The target is a peptidase MA-like domain-containing protein.

Target sequence: MGVRILNDLPEIAVHNIQEFLLETGLTLPPTPVVIYEAESLDEFHRLTGKPYSIGGVYSDFQIVIQPVQILKRKGVFIQVLTHELLHWILYGLEEKYQEPLISWWLGLRKDESFTHYLDLNYNGDLALFVRLHWKDQRIPPR

Starting binder: MEEITRILQVINARAPGMTERELKRTLKRLKKIKKIVKAMGKPAKALLLQVILLIALVEFLIRLAERERRRRGGPN

Predicted complex (target, then binder):
Amino acid sequence: MGVRILNDLPEIAVHNIQEFLLETGLTLPPTPVVIYEAESLDEFHRLTGKPYSIGGVYSDFQIVIQPVQILKRKGVFIQVLTHELLHWILYGLEEKYQEPLISWWLGLRKDESFTHYLDLNYNGDLALFVRLHWKDQRIPPR
Amino acid sequence: MEEITRILQVINARAPGMTERELKRTLKRLKKIKKIVKAMGKPAKALLLQVILLIALVEFLIRLAERERRRRGGPN
Repeated sequence: MGVRILNDLPEIAVHNIQEFLLETGLTLPPTPVVIYEAESLDEFHRLTGKPYSIGGVYSDFQIVIQPVQILKRKGVFIQVLTHELLHWILYGLEEKYQEPLISWWLGLRKDESFTHYLDLNYNGDLALFVRLHWKDQRIPPR
Repeated sequence: MEEITRILQVINARAPGMTERELKRTLKRLKKIKKIVKAMGKPAKALLLQVILLIALVEFLIRLAERERRRRGGPN
């Protein structure tokens, strides 16, 4: 298969994950994630079915990203990697909230509509929001 | 590999409630586990990533506990 498994993370991505875990009150998922780096953009597309504008995909405890060097050249490596790792951390969150939450959090919480929603309905408590929308604590069969 | 996974799950669940002393002992244990998992090679790469992230979390919690102890002048 035309992929390479990553076995290390940039320090900035690790710091982002630490901060997110503390703000949400989550722990790491009990199931580890595997991160596959596609050897080319064509291989990424063949494996994921995604257009070349998509830098990475998370599904079922696996992450596939475009070649790291290409993502670095585009200036989005840390953003793409962190984004997919947050999907992994949020494995039990209702699917409709994952992308809005991740985009809001990584966008430095600039989306005022999500901030307002969180303030009104959860007193700004991100951990409460995450806890109330956690659909299932059990890991489905793989 | 299953025993290591279970040990990491226990540490993951308990780490936010650990004392500074417990966290430091846990960090030493995690570093030993990292060496074992690294030696397993390709089948354990997802587990290695889990260990790396858990070490970073525990190191952060140690720094928080040290700061709180210094603010108060040590354990009371």

Every structure and every effect we look at comes from a computational prediction, not from a measurement.

## Mutant 1: position 50

We begin on the binder's third helix with Gln50 to Tyr, and predicted binding is much stronger. The glutamine hydrogen bonds to the backbone of target Pro29 and rests against Pro32 and Trp88. Tyrosine keeps all of that and adds packing against target Leu28 and Pro29. Its ring probably fills this nonpolar patch better, while its hydroxyl can still serve the backbone. This becomes our baseline.

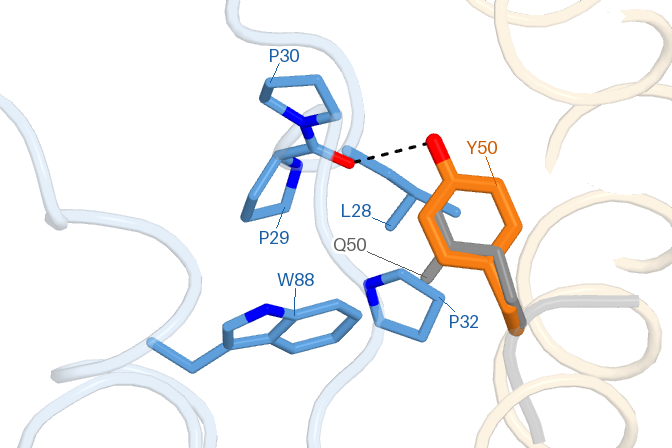
Gln50 to Tyr, with the old side chain in gray, the new one in orange, and target Leu28, Pro29, Pro30, Pro32 and Trp88 in blue. Here and below, any dashes link polar atoms that lie close in one sampled model; the description keeps to bonds found in a majority of the models.

## Mutant 2: positions 46, 48 and 49

Ala46 to Leu, Leu48 to Phe and Leu49 to Lys together score far below the baseline. The original residues touch target Val34, Asn7 and, in Leu49's case, also Asp8, Leu9 and Ile35. The mutant cannot be placed reliably on the target. Crowding or a partly buried lysine could be responsible, but we cannot separate them.

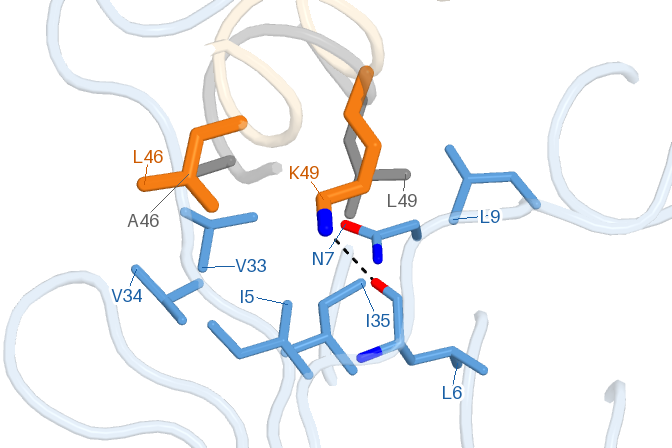
Leu49 to Lys and Ala46 to Leu, near target Asn7, Leu9, Val34 and Ile35.

## Mutant 3: position 53

Leu53 to Val is predicted to be deleterious. Leucine reaches a hydrophobic cluster formed by target Leu9, Val14, Ile17, Leu28 and Trp88, whereas valine reaches only Leu28. Both side chains are nonpolar, so the likely problem is reach. We keep the leucine.

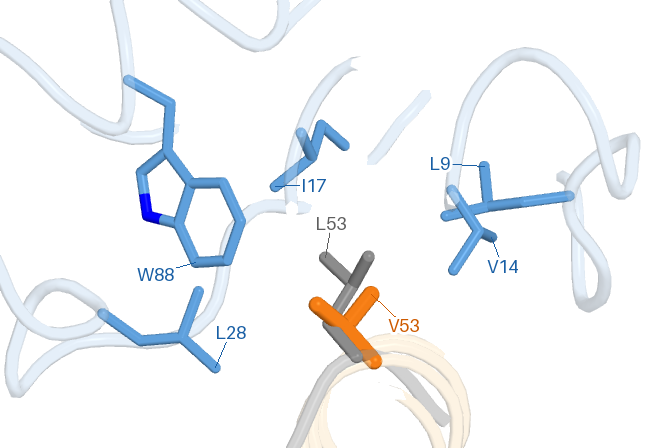
Leu53 to Val, among target Leu9, Val14, Ile17, Leu28 and Trp88.

## Mutant 4: position 50

With Tyr50 to Ile, the design ranks much lower. Isoleucine still meets target Leu28, Pro32 and Trp88, but loses both the packing and the hydrogen bond at Pro29. Binder Gln9 and Pro16 also lose packing, and Ala46 shifts from target Val34 to Pro32. Hydrophobicity alone seems insufficient here, and tyrosine stays.

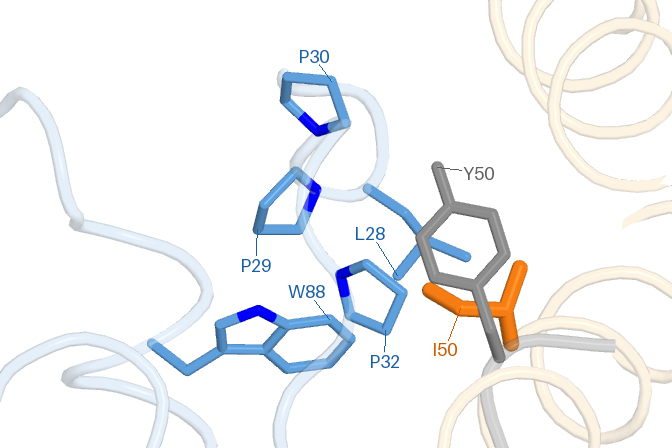
Tyr50 to Ile, beside target Leu28, Pro29, Pro32 and Trp88.

## Mutant 5: position 12

On the first helix, Asn12 to Asp is predicted to diminish binding sharply. Either residue lies against target Leu28 and hydrogen bonds to its backbone, so the local contacts hardly explain the drop. Elsewhere, binder Pro16 leaves target Thr27, and Ala56 loses its bond to target Gln18. One possibility is that a charge is costly so close to the target's backbone. Asparagine remains.

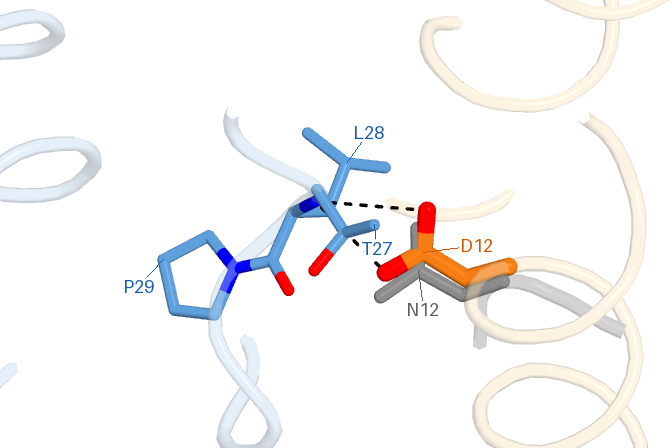
Asn12 to Asp, alongside target Thr27, Leu28 and Pro29.

## Mutant 6: position 56

Back on the third helix, Ala56 to Arg scores above the baseline. The backbone hydrogen bond to target Gln18 survives, and the long side chain adds packing against target Val14 and a salt bridge with Glu11. That charge pairing plausibly drives the gain, although binder Leu49 and Leu53 give up some contacts and Leu57 picks up target Leu21. We carry Arg56 forward.

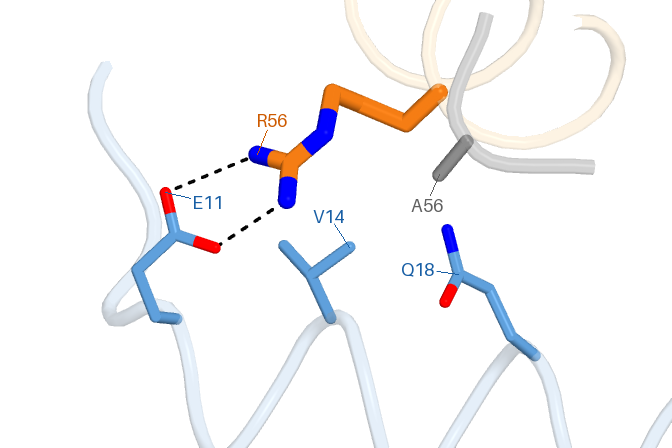
Ala56 to Arg, with target Glu11, Val14 and Gln18.

## Mutant 7: positions 53, 54 and 64

Combine Leu53 to Ile, Leu54 to Tyr and Leu64 to Ser, and predicted binding is much weaker. Ile53 keeps target Leu9 and Trp88 and adds Leu28, while Tyr54 stays on Leu28. Serine drops the contact that Leu64 makes with target Leu22, and binder Asn12, Pro16 and Tyr50 all lose packing. The helices may be sitting differently, but no single mutation can take the blame.

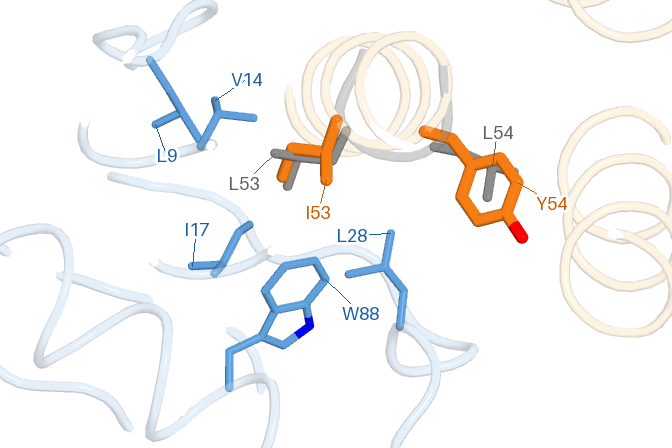
Leu53 to Ile and Leu54 to Tyr, near target Leu9, Leu28 and Trp88.

## Mutant 8: position 16

Pro16 to Asp, on the first helix, is predicted to be strongly deleterious. Proline leans on target Thr27, but aspartate finds no lasting partner, and binder Tyr50 loses its packing against target Pro29. Proline's rigid ring may both supply a contact and shape the local backbone, so the damage could extend beyond one side chain.

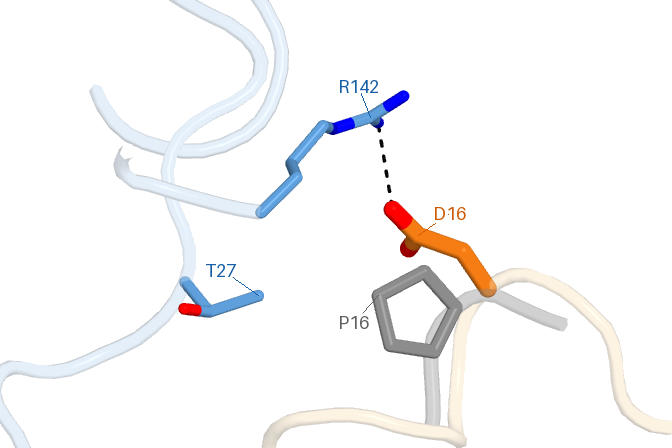
Pro16 to Asp, with target Thr27 and Arg142.

## Mutant 9: positions 46, 52 and 56

Ala46 to Ile, Ile52 to His and Arg56 to Thr rank far lower as a group. Position 46 still meets target Val34, and position 52 only grazes the target before and after. Threonine touches target Val14 and Gln18, but the Glu11 salt bridge and the Gln18 hydrogen bond are gone. Those losses may contribute, as may Tyr50's lost packing against target Pro29. The baseline holds.

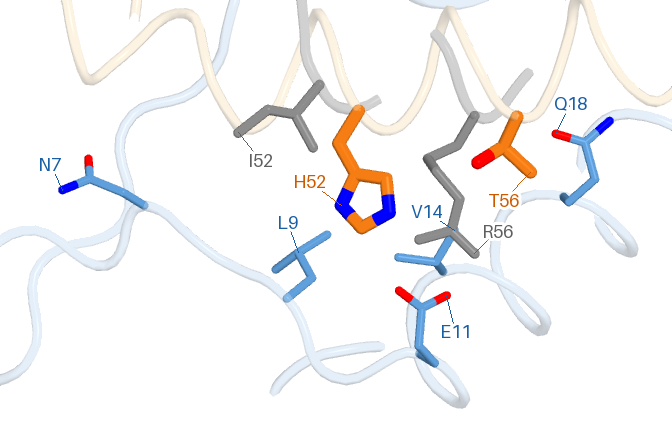
Arg56 to Thr and Ile52 to His, facing target Asn7, Leu9, Glu11, Val14 and Gln18.

## Mutant 10: positions 49, 56 and 60

Leu49 to Tyr, Arg56 to Ala and Phe60 to Ala are together predicted to boost binding. Tyr49 retains target Leu9 and Ile35, adds Val34, and hydrogen bonds to the backbone of Leu6. Nearby, binder Lys45 gains hydrogen bonds to target Asn7, and Ile52 reaches target Val14. Ala56 gives up the salt bridge but keeps the backbone bond to target Gln18, while Ala60 touches Gln18 and Leu22 as phenylalanine does.

Tyrosine's blend of ring and hydroxyl is an appealing explanation, though it is not tested alone here. All three mutations enter the baseline.

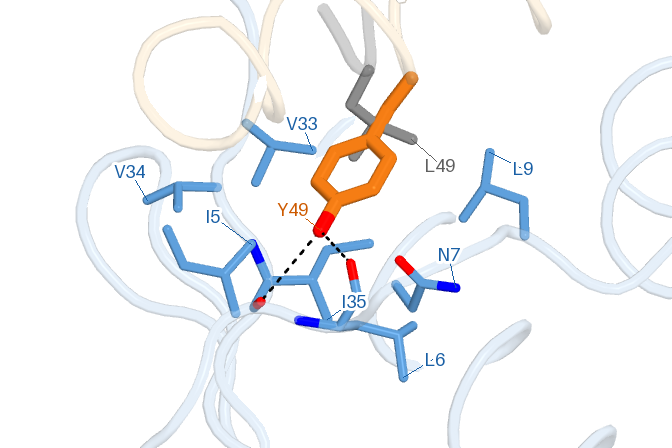
Leu49 to Tyr, among target Leu6, Asn7, Leu9, Val34 and Ile35.

## Mutant 11: position 61

Leu61 to Arg is predicted to be neutral. Leucine only brushes target Leu22, and arginine makes no consistent contact. This position is probably exposed enough for a charge to remain in water. We stay with leucine.

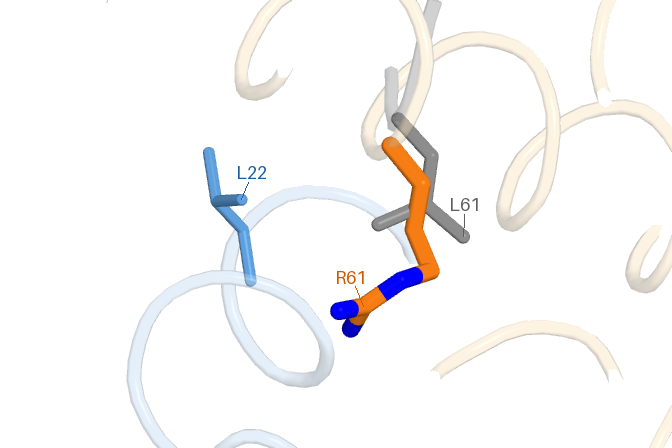
Leu61 to Arg, near target Leu22.

## Mutant 12: position 60

Ala60 to Gly scores about level with the baseline. Without the methyl group, contact with target Gln18 and Leu22 becomes faint. Binder Leu61 picks up Leu22, while Lys45 loses a hydrogen bond to target Asn7. Packing from position 60 appears dispensable, though alanine is retained.

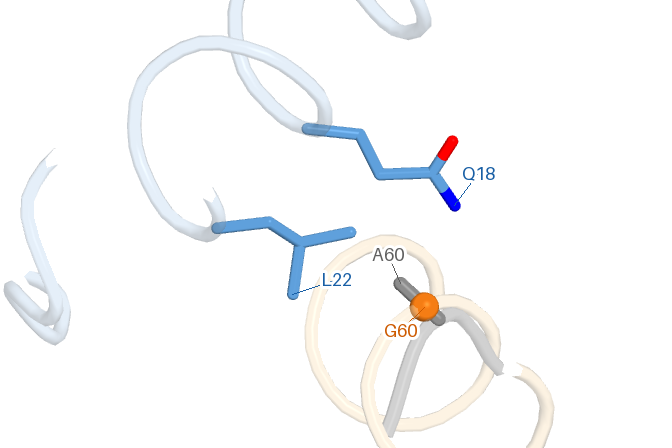
Ala60 to Gly, opposite target Gln18 and Leu22.

## Mutant 13: position 63

After Arg63 to Tyr, predicted binding is essentially unchanged. Arginine's hydrogen bond to target Gln18 disappears, tyrosine settles on no partner, and binder Leu64 gains contact with target Leu22. The bond may be worth little, or the new packing may offset it. We keep Arg63.

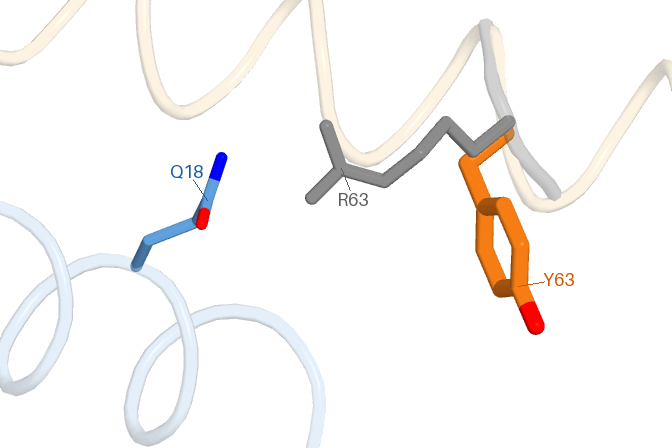
Arg63 to Tyr, with target Gln18.

## Mutant 14: position 54

Leu54 to Ala ranks about the same and is not adopted. Leucine sits against target Leu28, which alanine scarcely reaches. Binder Asn12, Tyr50 and Leu53 also cover Leu28, which may be why this contact can be spared.

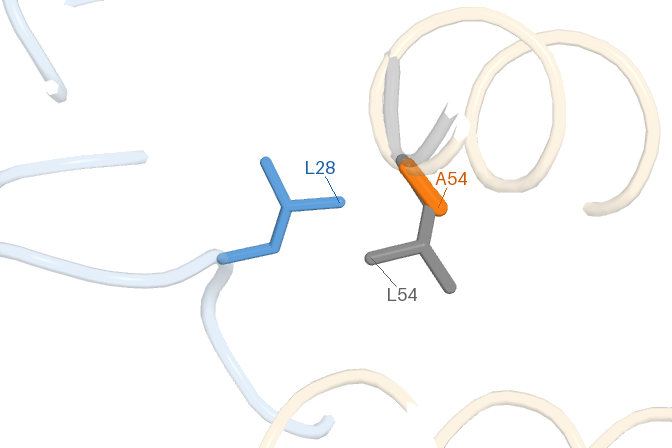
Leu54 to Ala, beside target Leu28.

## Mutant 15: positions 12, 54 and 60

Asn12 to Thr, Leu54 to Phe and Ala60 to Phe score far below the baseline. Both phenylalanines keep the partners of the residues they replace. Threonine, however, touches target Thr27 in place of Leu28 and lacks the backbone hydrogen bond, and binder Pro16, Ile52 and Ala56 lose packing. The earlier aspartate result makes position 12 a suspect, but added bulk at 54 could also matter.

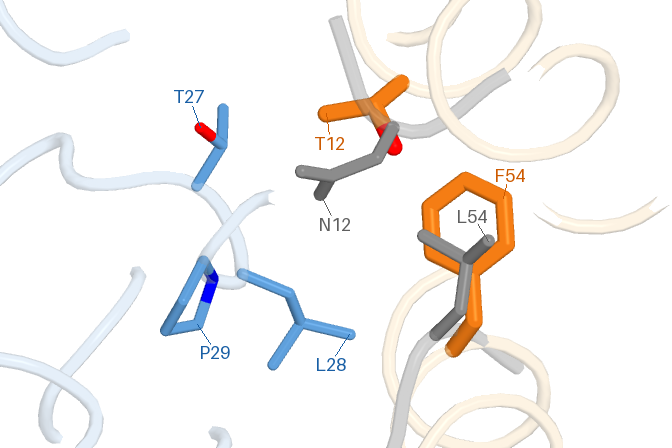
Asn12 to Thr and Leu54 to Phe, around target Thr27, Leu28 and Pro29.

## Mutant 16: position 56

For Ala56 to Ser, the predicted effect is neutral. The backbone bond to target Gln18 persists, and a further hydrogen bond replaces alanine's packing against that residue. A surface hydroxyl can bond just as readily to water, which may explain the even trade. Alanine stays.

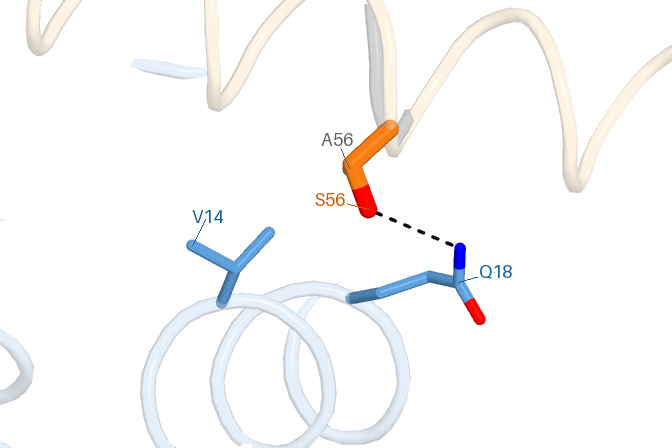
Ala56 to Ser, next to target Val14 and Gln18.

## Mutant 17: position 9

Gln9 to Thr, on the first helix, leaves the ranking about where it is. Glutamine hydrogen bonds to the backbone of target Pro30, while the shorter threonine rests against that proline. Either interaction seems adequate, and the baseline keeps glutamine.

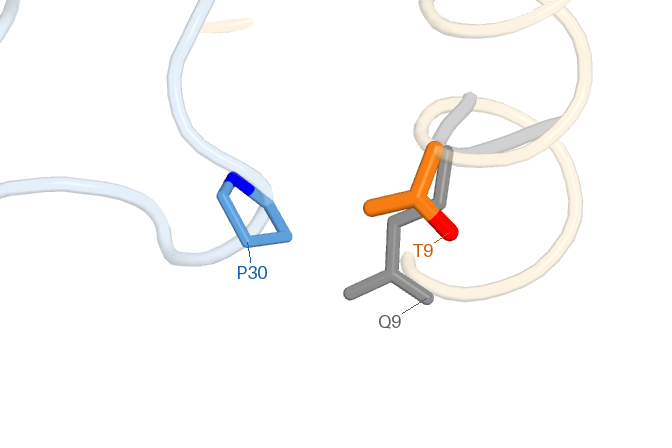
Gln9 to Thr, with target Pro30.

## Mutant 18: positions 12, 50 and 57

Asn12 to Thr, Tyr50 to Arg and Leu57 to Pro are predicted to diminish binding greatly. In the baseline, Asn12 and Tyr50 bond to the backbone of target Leu28 and Pro29, and Leu57 contacts target Leu21 and Thr27. No trustworthy arrangement emerges for the mutant, so we can only infer the cause. Threonine may miss the backbone bond, arginine brings charge to a nonpolar patch, and proline tends to disrupt a helix.

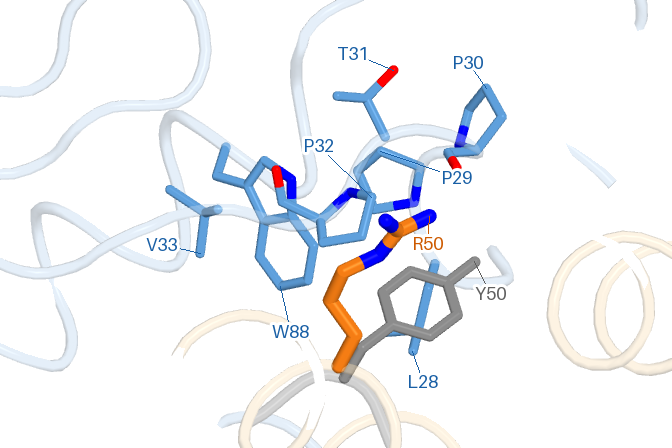
Tyr50 to Arg, laid onto the earlier design's pose, near target Leu28, Pro29, Pro32 and Trp88.

## What this target wants

The best design overall is mutant 10, which ranks far higher than the start. It carries Leu49 to Tyr, Gln50 to Tyr and Phe60 to Ala, and its interface is predicted with confidence.

Final binder: MEEITRILQVINARAPGMTERELKRTLKRLKKIKKIVKAMGKPAKALLYYVILLIALVEALIRLAERERRRRGGPN

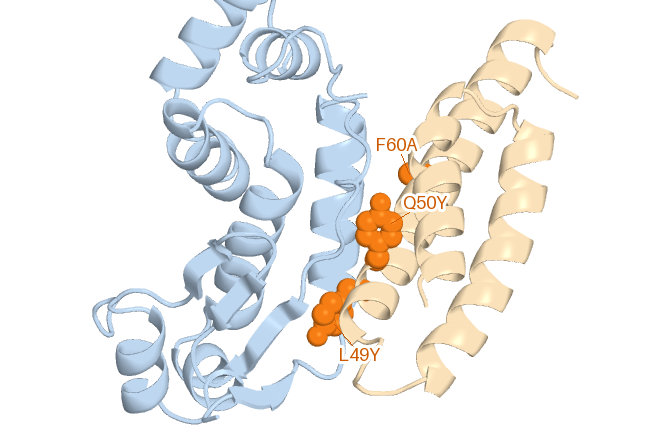
The whole final complex, with the target in pale blue, the binder in pale orange, and side chains that differ from the start as orange spheres.

The predictions favor side chains that cover nonpolar surface while hydrogen bonding to the backbone of the target's loops. Binder Tyr50 is the clearest case, at target Pro29. Tyr49 follows the same pattern at target Leu6, though its benefit is seen only in combination. Position 53 appears to need leucine's reach into the hydrophobic cluster around target Trp88. On the first helix, the preferred residues are a neutral asparagine at 12, against target Leu28, and proline at 16, against Thr27.

There is more freedom at binder positions 9, 54, 60, 61 and 63, where the single mutations tried are predicted to be neutral. Position 56 accepts alanine or serine, and arginine, paired with target Glu11, scores above alanine in an earlier baseline.

The predictions argue against aspartate at 12 or 16, isoleucine at 50 and valine at 53. With less certainty, because these appear only in combinations, they also discourage threonine at 12, positive charge at 49 or 50, an aromatic ring at 54 and proline at 57.